# Designing a minibinder for the acidic helices of a hemerythrin-like protein

How does a small protein grip a surface where negative charges and greasy side chains lie side by side? Carboxylates are costly to pull out of water without a partner, while nonpolar groups favor burial. A helical site on an archaeal hemerythrin-like domain-containing protein poses both demands, with glutamates and an aspartate set among leucines.

The target sequence: MGKIYEFMSGEHHEEYELLEQFKLSESPEYFENFVSGISRHMEFEEKILFPIVESHTGETENLLLEEISLQHSRIRSLIQEIRLAIKNPSANKTIPGFVSELEQLLTSHDSMEESDFYPWIDEYANSDEIKKAFEKLDSMKRNI

The starting minibinder, 71 residues long: GLTPEERRRARRLERKSRIMTVVAAILRELVERNPDPETQRELRKALRHAQRFLELAGRVLERLAAKEREQ

Here is the predicted structure of the unmutated complex.
């Protein structure tokens, strides 16, 4: 398995653990830790990894990026629903339903990325593109 | 209803999906009949790519069909 696959699938595991911590504690702090992590993860994909795929593009790859973008939009929407429910005590009963929906979406989303998106990058991006992607990621992390 | 651009996209994806279905069937047969490991590996990569196209195009086509049903 290549460097992008190993790093990004590791982030998926970390995000899952943070979401589980929120479910167990019901603490808004744990949910915001999850949001911070997954938001940075998706931003890295959109701003740094998507351009690599687009530079090598065929129609199948463009369809994959479109699907991932739609899934990211849905993830962000569910995150917002959960945030609103956390702020409104009368809506707290809706949180488990939204979290369940988010988990189902993440399961399929992460599987698609791990089976197609990350392996594609590791196989078809050149070593300079991979190196620069991680350099840009390091710059992203220092500025957060 | 679909916009003219969405309608053109649906027709294009339907055509390419019909072609890619035939391509995938041919690739499956070539994989099964070819003993050379290097050739099999390249054929399996091409087959996976064709199958992924069909899946992703199918998702787009289903979303467009759902939108058309909503008027």
């Amino acid at each position: 398995m290549g460097k992008i696959y190993e790093f990004m699938s590791g982030e998926h595991h970390e995000e899952y653990e943070l979401l589980e911590q929120f479910k167990l504690s019901e603490s808004p702090e744990y949910f915001e830790n999850f949001v911070s992590g997954i938001s940075r993860h998706m931003e890295f994909e959109e701003k740094i990894l998507f351009p690599i795929v687009e530079s090598h593009t065929g129609e199948t790859e463009n369809l994959l990026l479109e699907e991932i973008s739609l899934q990211h939009s849905r993830i962000r929407s569910l995150i917002q629903e959960i945030r609103l429910a956390i702020k409104n005590p009368s809506a707290n009963k809706t949180i488990p339903g939204f979290v369940s929906e988010l988990e189902q979406l993440l399961t399929s989303h992460d599987s698609m990325e791990e089976s197609d998106f990350y392996p594609w990058i590791d196989e078809y991006a050149n070593s300079d593109e991979i190196k620069k992607a991680f350099e840009k990621l390091d710059s992203m992390k220092r500025n957060i | 209803g679909l916009t003219p651009e969405e309608r053109r996209r649906a027709r294009r994806l339907e055509r390419k999906s019909r072609i890619m279905t035939v391509v995938a069937a041919i690739l499956r047969e070539l994989v099964e009949r070819n003993p050379d490991p290097e050739t099999q590996r390249e054929l399996r990569k091409a087959l996976r790519h064709a199958q992924r196209f069909l899946e992703l195009a199918g998702r787009v086509l289903e979303r467009l069909a759902a939108k058309e049903r909503e008027q």

All structures and binding outcomes here are computed predictions, not measurements. Each candidate is made from the baseline, the best design so far, and compared with it. Changes are always in the binder and carry forward only when they give a new baseline.

## Around the target's Glu59

What happens with L13K and K45N? Binder Leu13, on helix 1, grazes target Glu59, while Lys45, on helix 2, forms a salt bridge with target Glu123. The pair is predicted to diminish binding sharply, and no reliable pose emerges. Asparagine cannot keep the salt bridge, but either change could be responsible.

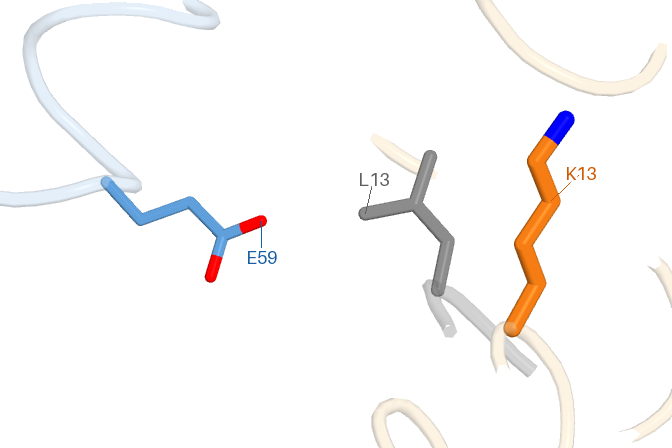
L13K overlaid on the earlier pose near Glu59, with the old side chain gray, the new one orange and target residues blue. In every panel, a dashed line is a polar contact in that particular model; the text follows the consensus of the predictions, so the two can differ.

How do L13F and R48A fare? Besides replacing the leucine beside target Glu59, this candidate alters binder Arg48, a helix 2 residue with no stable target contact. It is far inferior by the score and has no dependable placement. Added bulk or lost positive charge may matter, though the old contacts explain little.

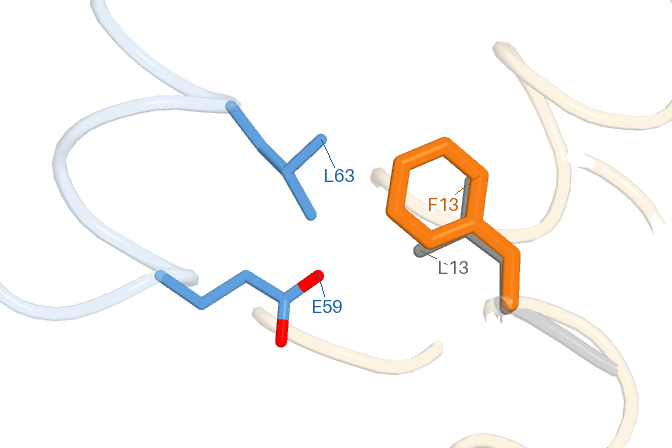
L13F overlaid on the earlier pose, with target Glu59 and Leu63.

What about R9L with F53W? Binder Arg9, on helix 1, pairs with target Glu66, and Phe53, on helix 2, rests against target Glu59, Thr60 and Leu63. Predicted binding is greatly diminished, with the pose left uncertain. Leucine gives up a charge pair and tryptophan needs more room, and their effects cannot be separated.

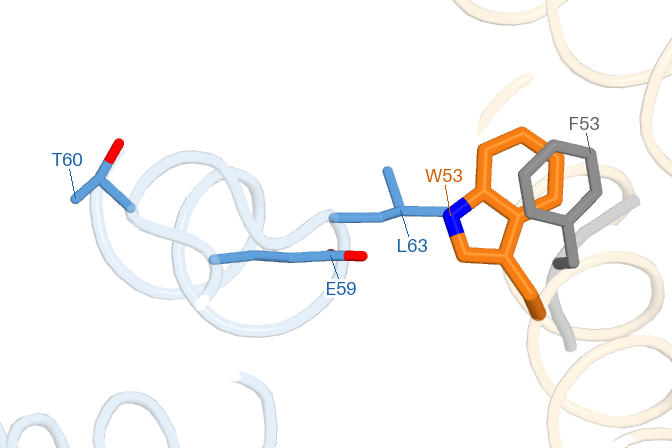
F53W with target Glu59, Thr60 and Leu63.

What if the changes are R12L and F53R? Binder Arg12, on helix 1, makes a salt bridge to target Glu59, which Phe53 also touches. By the score, this candidate is much inferior, and its position is unresolved. Removing a charge partner and an aromatic packing surface together plausibly costs more than the new arginine returns.

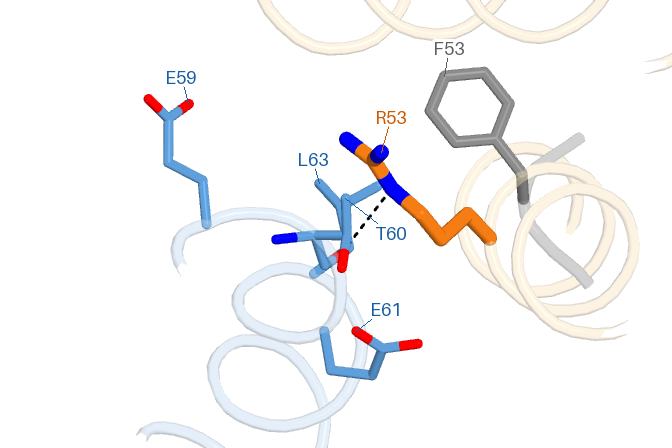
F53R with target Glu59, Thr60, Glu61 and Leu63.

## Helix 2 along the target's Thr60 and Leu63

What does H49K do? Binder His49 lies against target Thr60 and hydrogen-bonds to Glu61. The change is predicted to boost binding, and this candidate becomes the baseline. Lys49 keeps the Thr60 contact, forms a salt bridge with Glu61, touches target Trp120 and hydrogen-bonds to target Tyr124. A long, reliably charged side chain probably suits the glutamate better than a mostly neutral histidine.

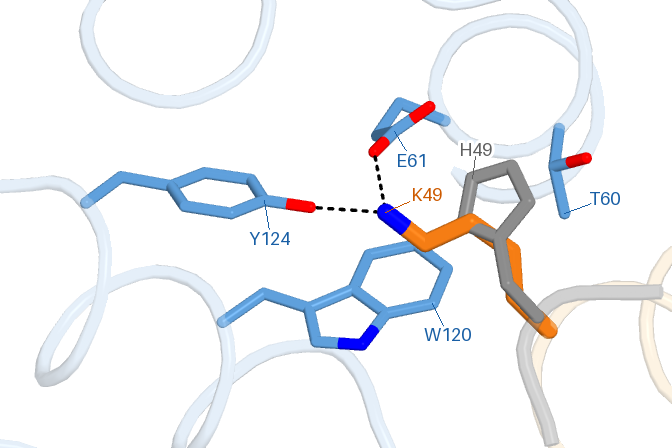
H49K with target Thr60, Glu61, Trp120 and Tyr124.

How does the baseline respond to R52L and L56V? Binder Arg52 touches target Thr60 and pairs with Asp116, while Leu56 nestles among target Leu63, Leu64, Glu67 and Met112. The result is far inferior by the score. The pose shifts: Leu52 meets Thr60, Asp116 and Trp120, and Val56 meets Leu63, Met112 and Asp116 but no longer Leu64 or Glu67. Several salt bridges rearrange. Valine's shorter reach may unseat the helix, although the change is not tested alone.

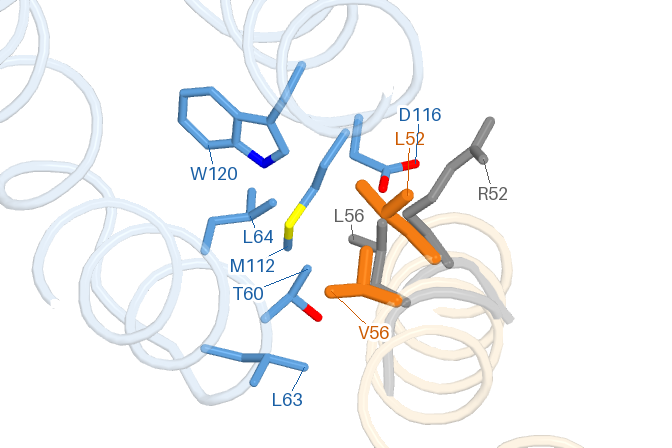
L56V and R52L, with the old binder overlaid on the new pose, near target Thr60, Leu63, Leu64, Met112 and Asp116.

And A57S? Binder Ala57, on helix 2, only brushes target Leu63. This change is predicted to diminish binding. Ser57 makes the same faint contact, but binder Lys49 loses its hydrogen bond to Tyr124 and Phe53 leaves Thr60. A hydroxyl may be unwelcome beside leucine, and serine also favors helices less than alanine does.

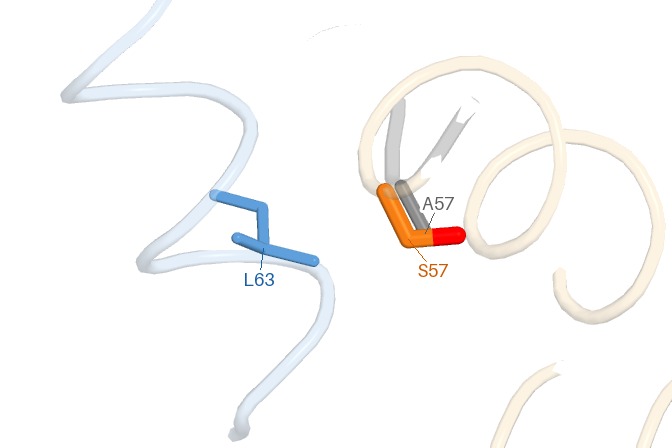
A57S beside target Leu63.

What comes of K45H with L56F? These replace the binder's partner for target Glu123 and its leucine in the patch around target Leu63 and Leu64. Binding is predicted to diminish steeply, and no trustworthy pose is found. Histidine is a poor source of positive charge and phenylalanine may crowd the patch, so both are suspects.

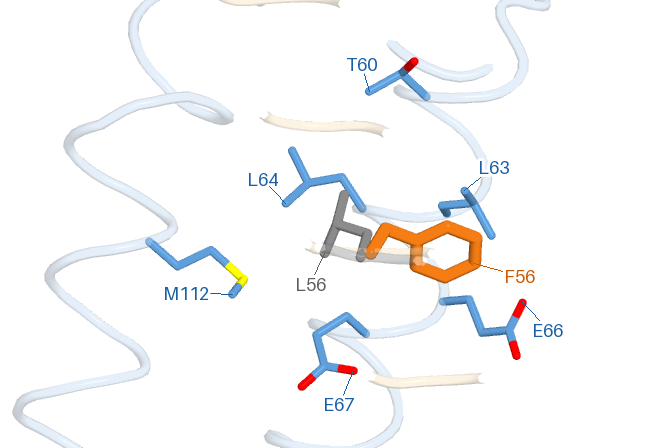
L56F overlaid on the earlier pose, with target Leu63, Leu64, Glu67 and Met112.

What does L56Y do by itself? Again the starting point is binder Leu56, against target Leu63, Leu64, Glu67 and Met112. The candidate is far inferior by the score and lacks a convincing pose. Here a single change is responsible. Since candidates with smaller and larger residues both fare poorly, the patch seems to select for leucine's shape.

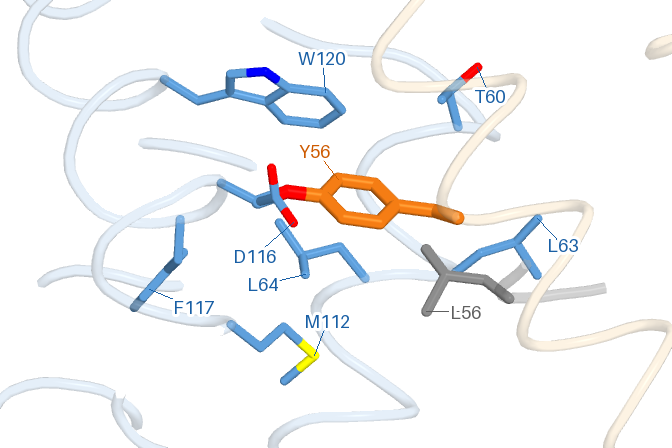
L56Y with target residues including Leu63, Leu64, Met112 and Phe117.

## The target's Glu67, Glu61 and the leucines between

How does R63F compare? Binder Arg63, on helix 2, forms a salt bridge with target Glu67 and leans on Leu70. Predicted binding diminishes heavily, and the binder cannot be placed with confidence. A phenyl ring could in principle cover a leucine, but it offers the glutamate no charge, which is the likely cost.

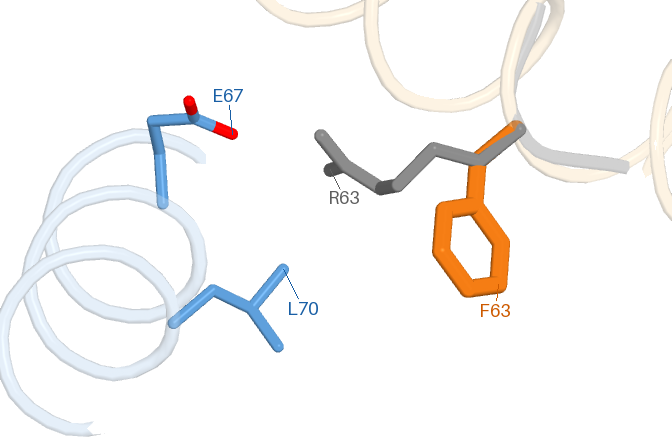
R63F overlaid on the earlier pose, with target Glu67 and Leu70.

What follows from R28E and K49F? Binder Arg28, on helix 1, has no lasting target contact, whereas Lys49 engages target Thr60, Glu61, Trp120 and Tyr124. The score places this candidate far below the baseline. Neither new residue holds a steady contact, and binder Phe53 leaves Thr60 while Leu13 gains target Leu63. Losing the Glu61 salt bridge probably hurts, as may adding negative charge against an acidic target.

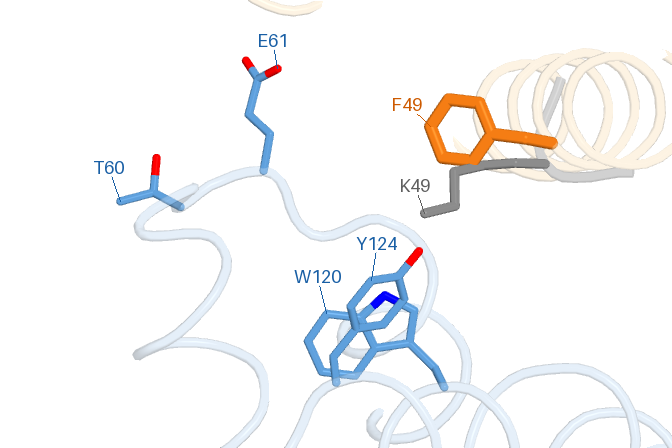
K49F with target Thr60, Glu61, Trp120 and Tyr124.

What about K49Y with L56M? The binder's lysine pairs with target Glu61, and its leucine sits against target Leu63 and Leu64. Together the changes are predicted to diminish binding greatly, leaving no clear pose. Tyrosine lacks the charge and methionine lacks leucine's branching, so either could be at fault.

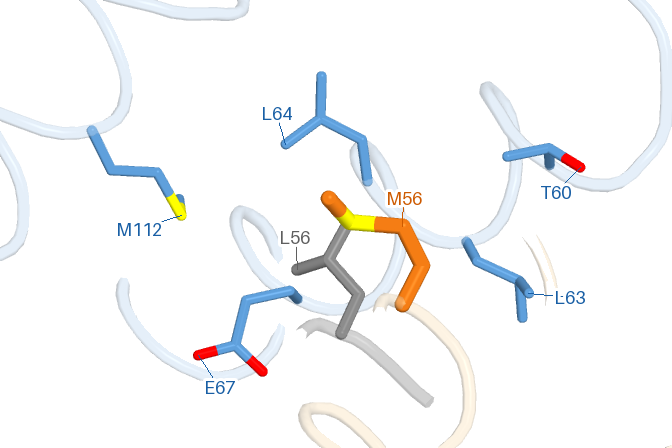
L56M with target Thr60, Leu63, Leu64, Glu67 and Met112.

And L56M with A57R? Both binder positions face target Leu63, with Leu56 packed against it and Ala57 just within reach. This candidate is much inferior by the score. The binder takes a different pose, in which neither new residue steadily touches the target. Arginine may not fit in alanine's space, or methionine may fail to seat the helix.

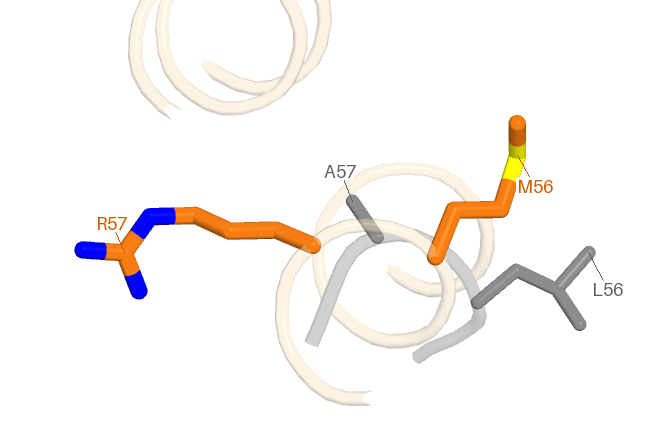
L56M and A57R, with the old binder overlaid on the new pose and no target residue near enough to draw.

How do R52F and L56F fare? Binder Arg52 contacts target Thr60 and Asp116, one helical turn from where Leu56 meets the target's leucines. The pair is predicted to diminish binding severely, and no credible pose results. Two rigid rings may hold the helix away from the surface, though their shares are unknown.

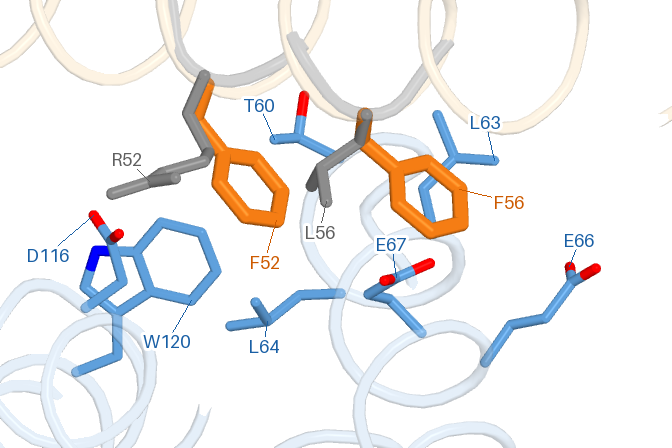
L56F and R52F overlaid on the earlier pose, with target Thr60, Leu63, Leu64, Glu67 and Asp116.

## The target's Asp116 and the surrounding charges

What happens with R52L and E70A? Binder Arg52 touches target Thr60 and makes a salt bridge to Asp116, while Glu70, late in helix 2, has no regular target contact. The candidate is superior by the score and becomes the baseline, carrying both changes alongside H49K. Leu52 packs against Thr60 and Asp116 without the salt bridge, and Ala70 stays clear of the target. The Lys49 hydrogen bond to Tyr124 and the Phe53 contact with Thr60 disappear, so the contacts do not explain the gain. Leucine may bury more favorably, or removing a glutamate may ease repulsion. The result also points toward L56V as the trouble in the earlier pairing with R52L.

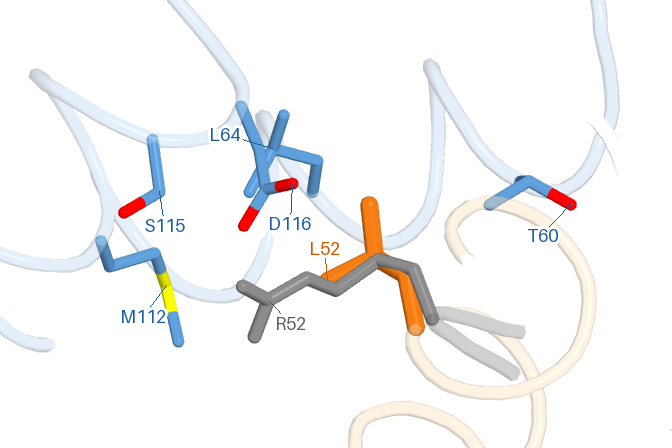
R52L with target Thr60, Leu64, Met112, Ser115 and Asp116.

What does R63H do? Binder Arg63 still spans target Glu67 and Leu70. The change is predicted to diminish binding by a wide margin. His63 makes no sustained target contact. Taken with the phenylalanine result, this suggests that the position needs arginine's reach and charge.

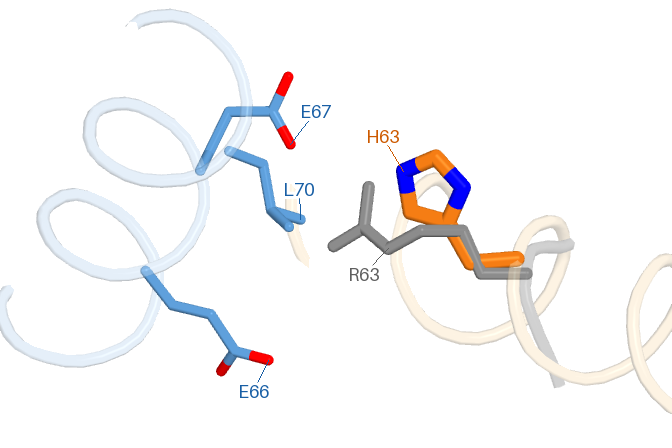
R63H with target Glu66, Glu67 and Leu70.

What about L13A and K45Y? Binder Leu13 skims target Glu59, and Lys45 pairs with target Glu123. By the score, the candidate is far inferior. Ala13 loses touch with the target, Tyr45 settles against target Tyr124, and binder Lys16 gains packing with Glu59. Aromatic contact may be a poor trade for the salt bridge, but trimming Leu13 could also contribute.

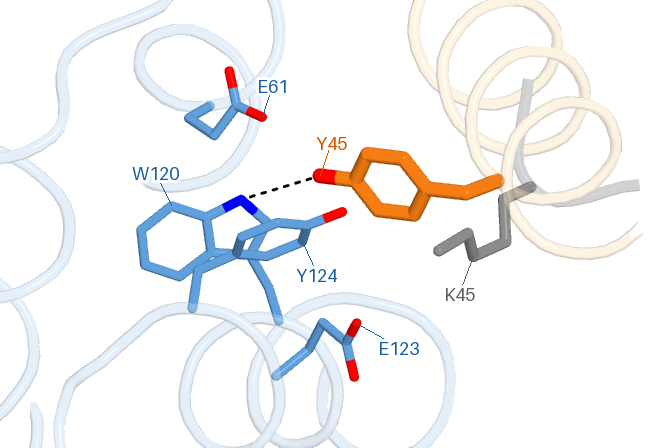
K45Y with target Glu61, Trp120, Glu123 and Tyr124.

How does K49F behave alone? In this baseline, binder Lys49 rests on target Thr60 and pairs with Glu61. Predicted binding is strongly diminished. Phe49 packs against Thr60, Glu61 and Trp120, and Lys16 again adds packing with Glu59. The ring appears to cover a carboxylate without satisfying it, whereas both histidine and lysine offer a polar partner.

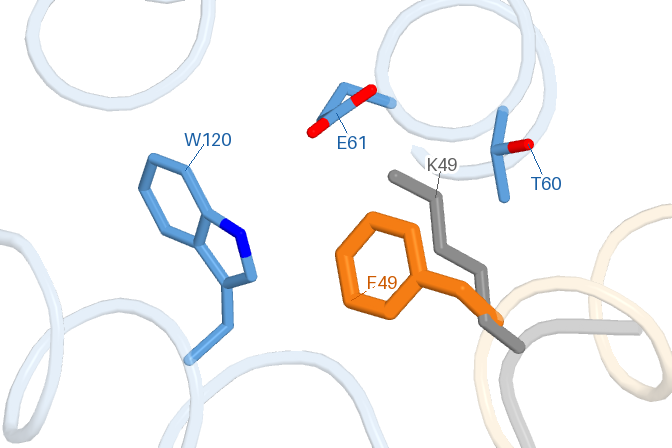
K49F with target Thr60, Glu61 and Trp120.

What comes of R12E with R59I? Binder Arg12 pairs with target Glu59, while Arg59, on helix 2, both packs against and pairs with target Glu67. The candidate is inferior by the score. Glu12 holds no steady contact, and Ile59 merely grazes Glu67 and Met112. Elsewhere, binder Lys45 trades Glu123 for Tyr124, Lys16 gains packing with Glu59, Leu56 leaves Glu67, and Arg63 leaves Leu70. The lost salt bridges are a likely cause, with neither change isolated.

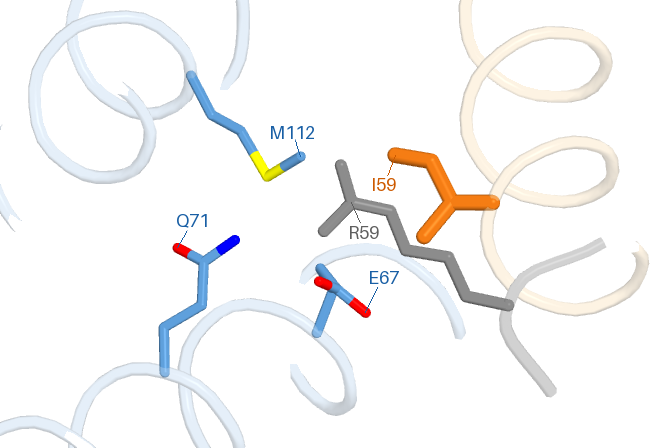
R59I with target Glu67, Gln71 and Met112.

## What this target asks of a binder

The best design carries H49K, R52L and E70A. It is far superior to the start by the score, and its interface is predicted with confidence.

Its sequence: GLTPEERRRARRLERKSRIMTVVAAILRELVERNPDPETQRELRKALRKAQLFLELAGRVLERLAAKERAQ

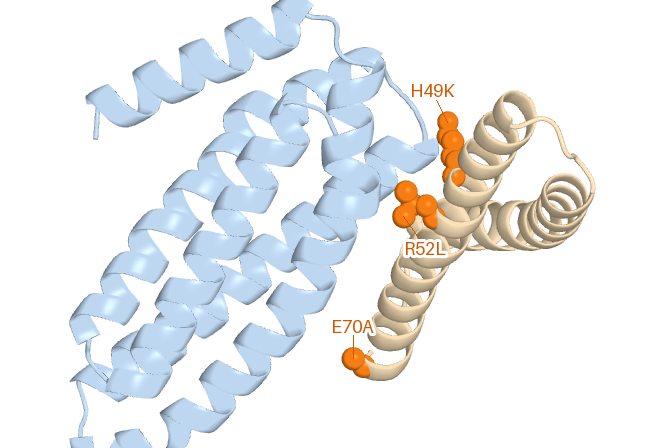
The final complex, with the target pale blue, the binder pale orange and side chains that differ from the start shown as orange spheres.

The predictions favor a closely fitted nonpolar strip on binder helix 2. Leu56 sits against target Leu63, Leu64 and Glu67, Phe53 covers Glu59 and Leu63, and small Ala57 lies alongside. Leucine is also accepted at position 52, over target Thr60 and Asp116, at least together with Ala70.

Around that strip, they favor long, positive side chains. The clearest cases are binder Lys49 for target Glu61 and Arg63 for Glu67. Binder Arg9 pairs with Glu66, Arg12 and Lys16 with Glu59, Lys45 with Glu123, and Arg59 with Glu67, though none of these is tested alone.

The predictions argue against rings in place of Lys49 or Arg63, serine at position 57, and reshaping Leu56, where only tyrosine is tried by itself. In these models, touching more target residues does not make up for leaving a glutamate such as Glu61 without its partner.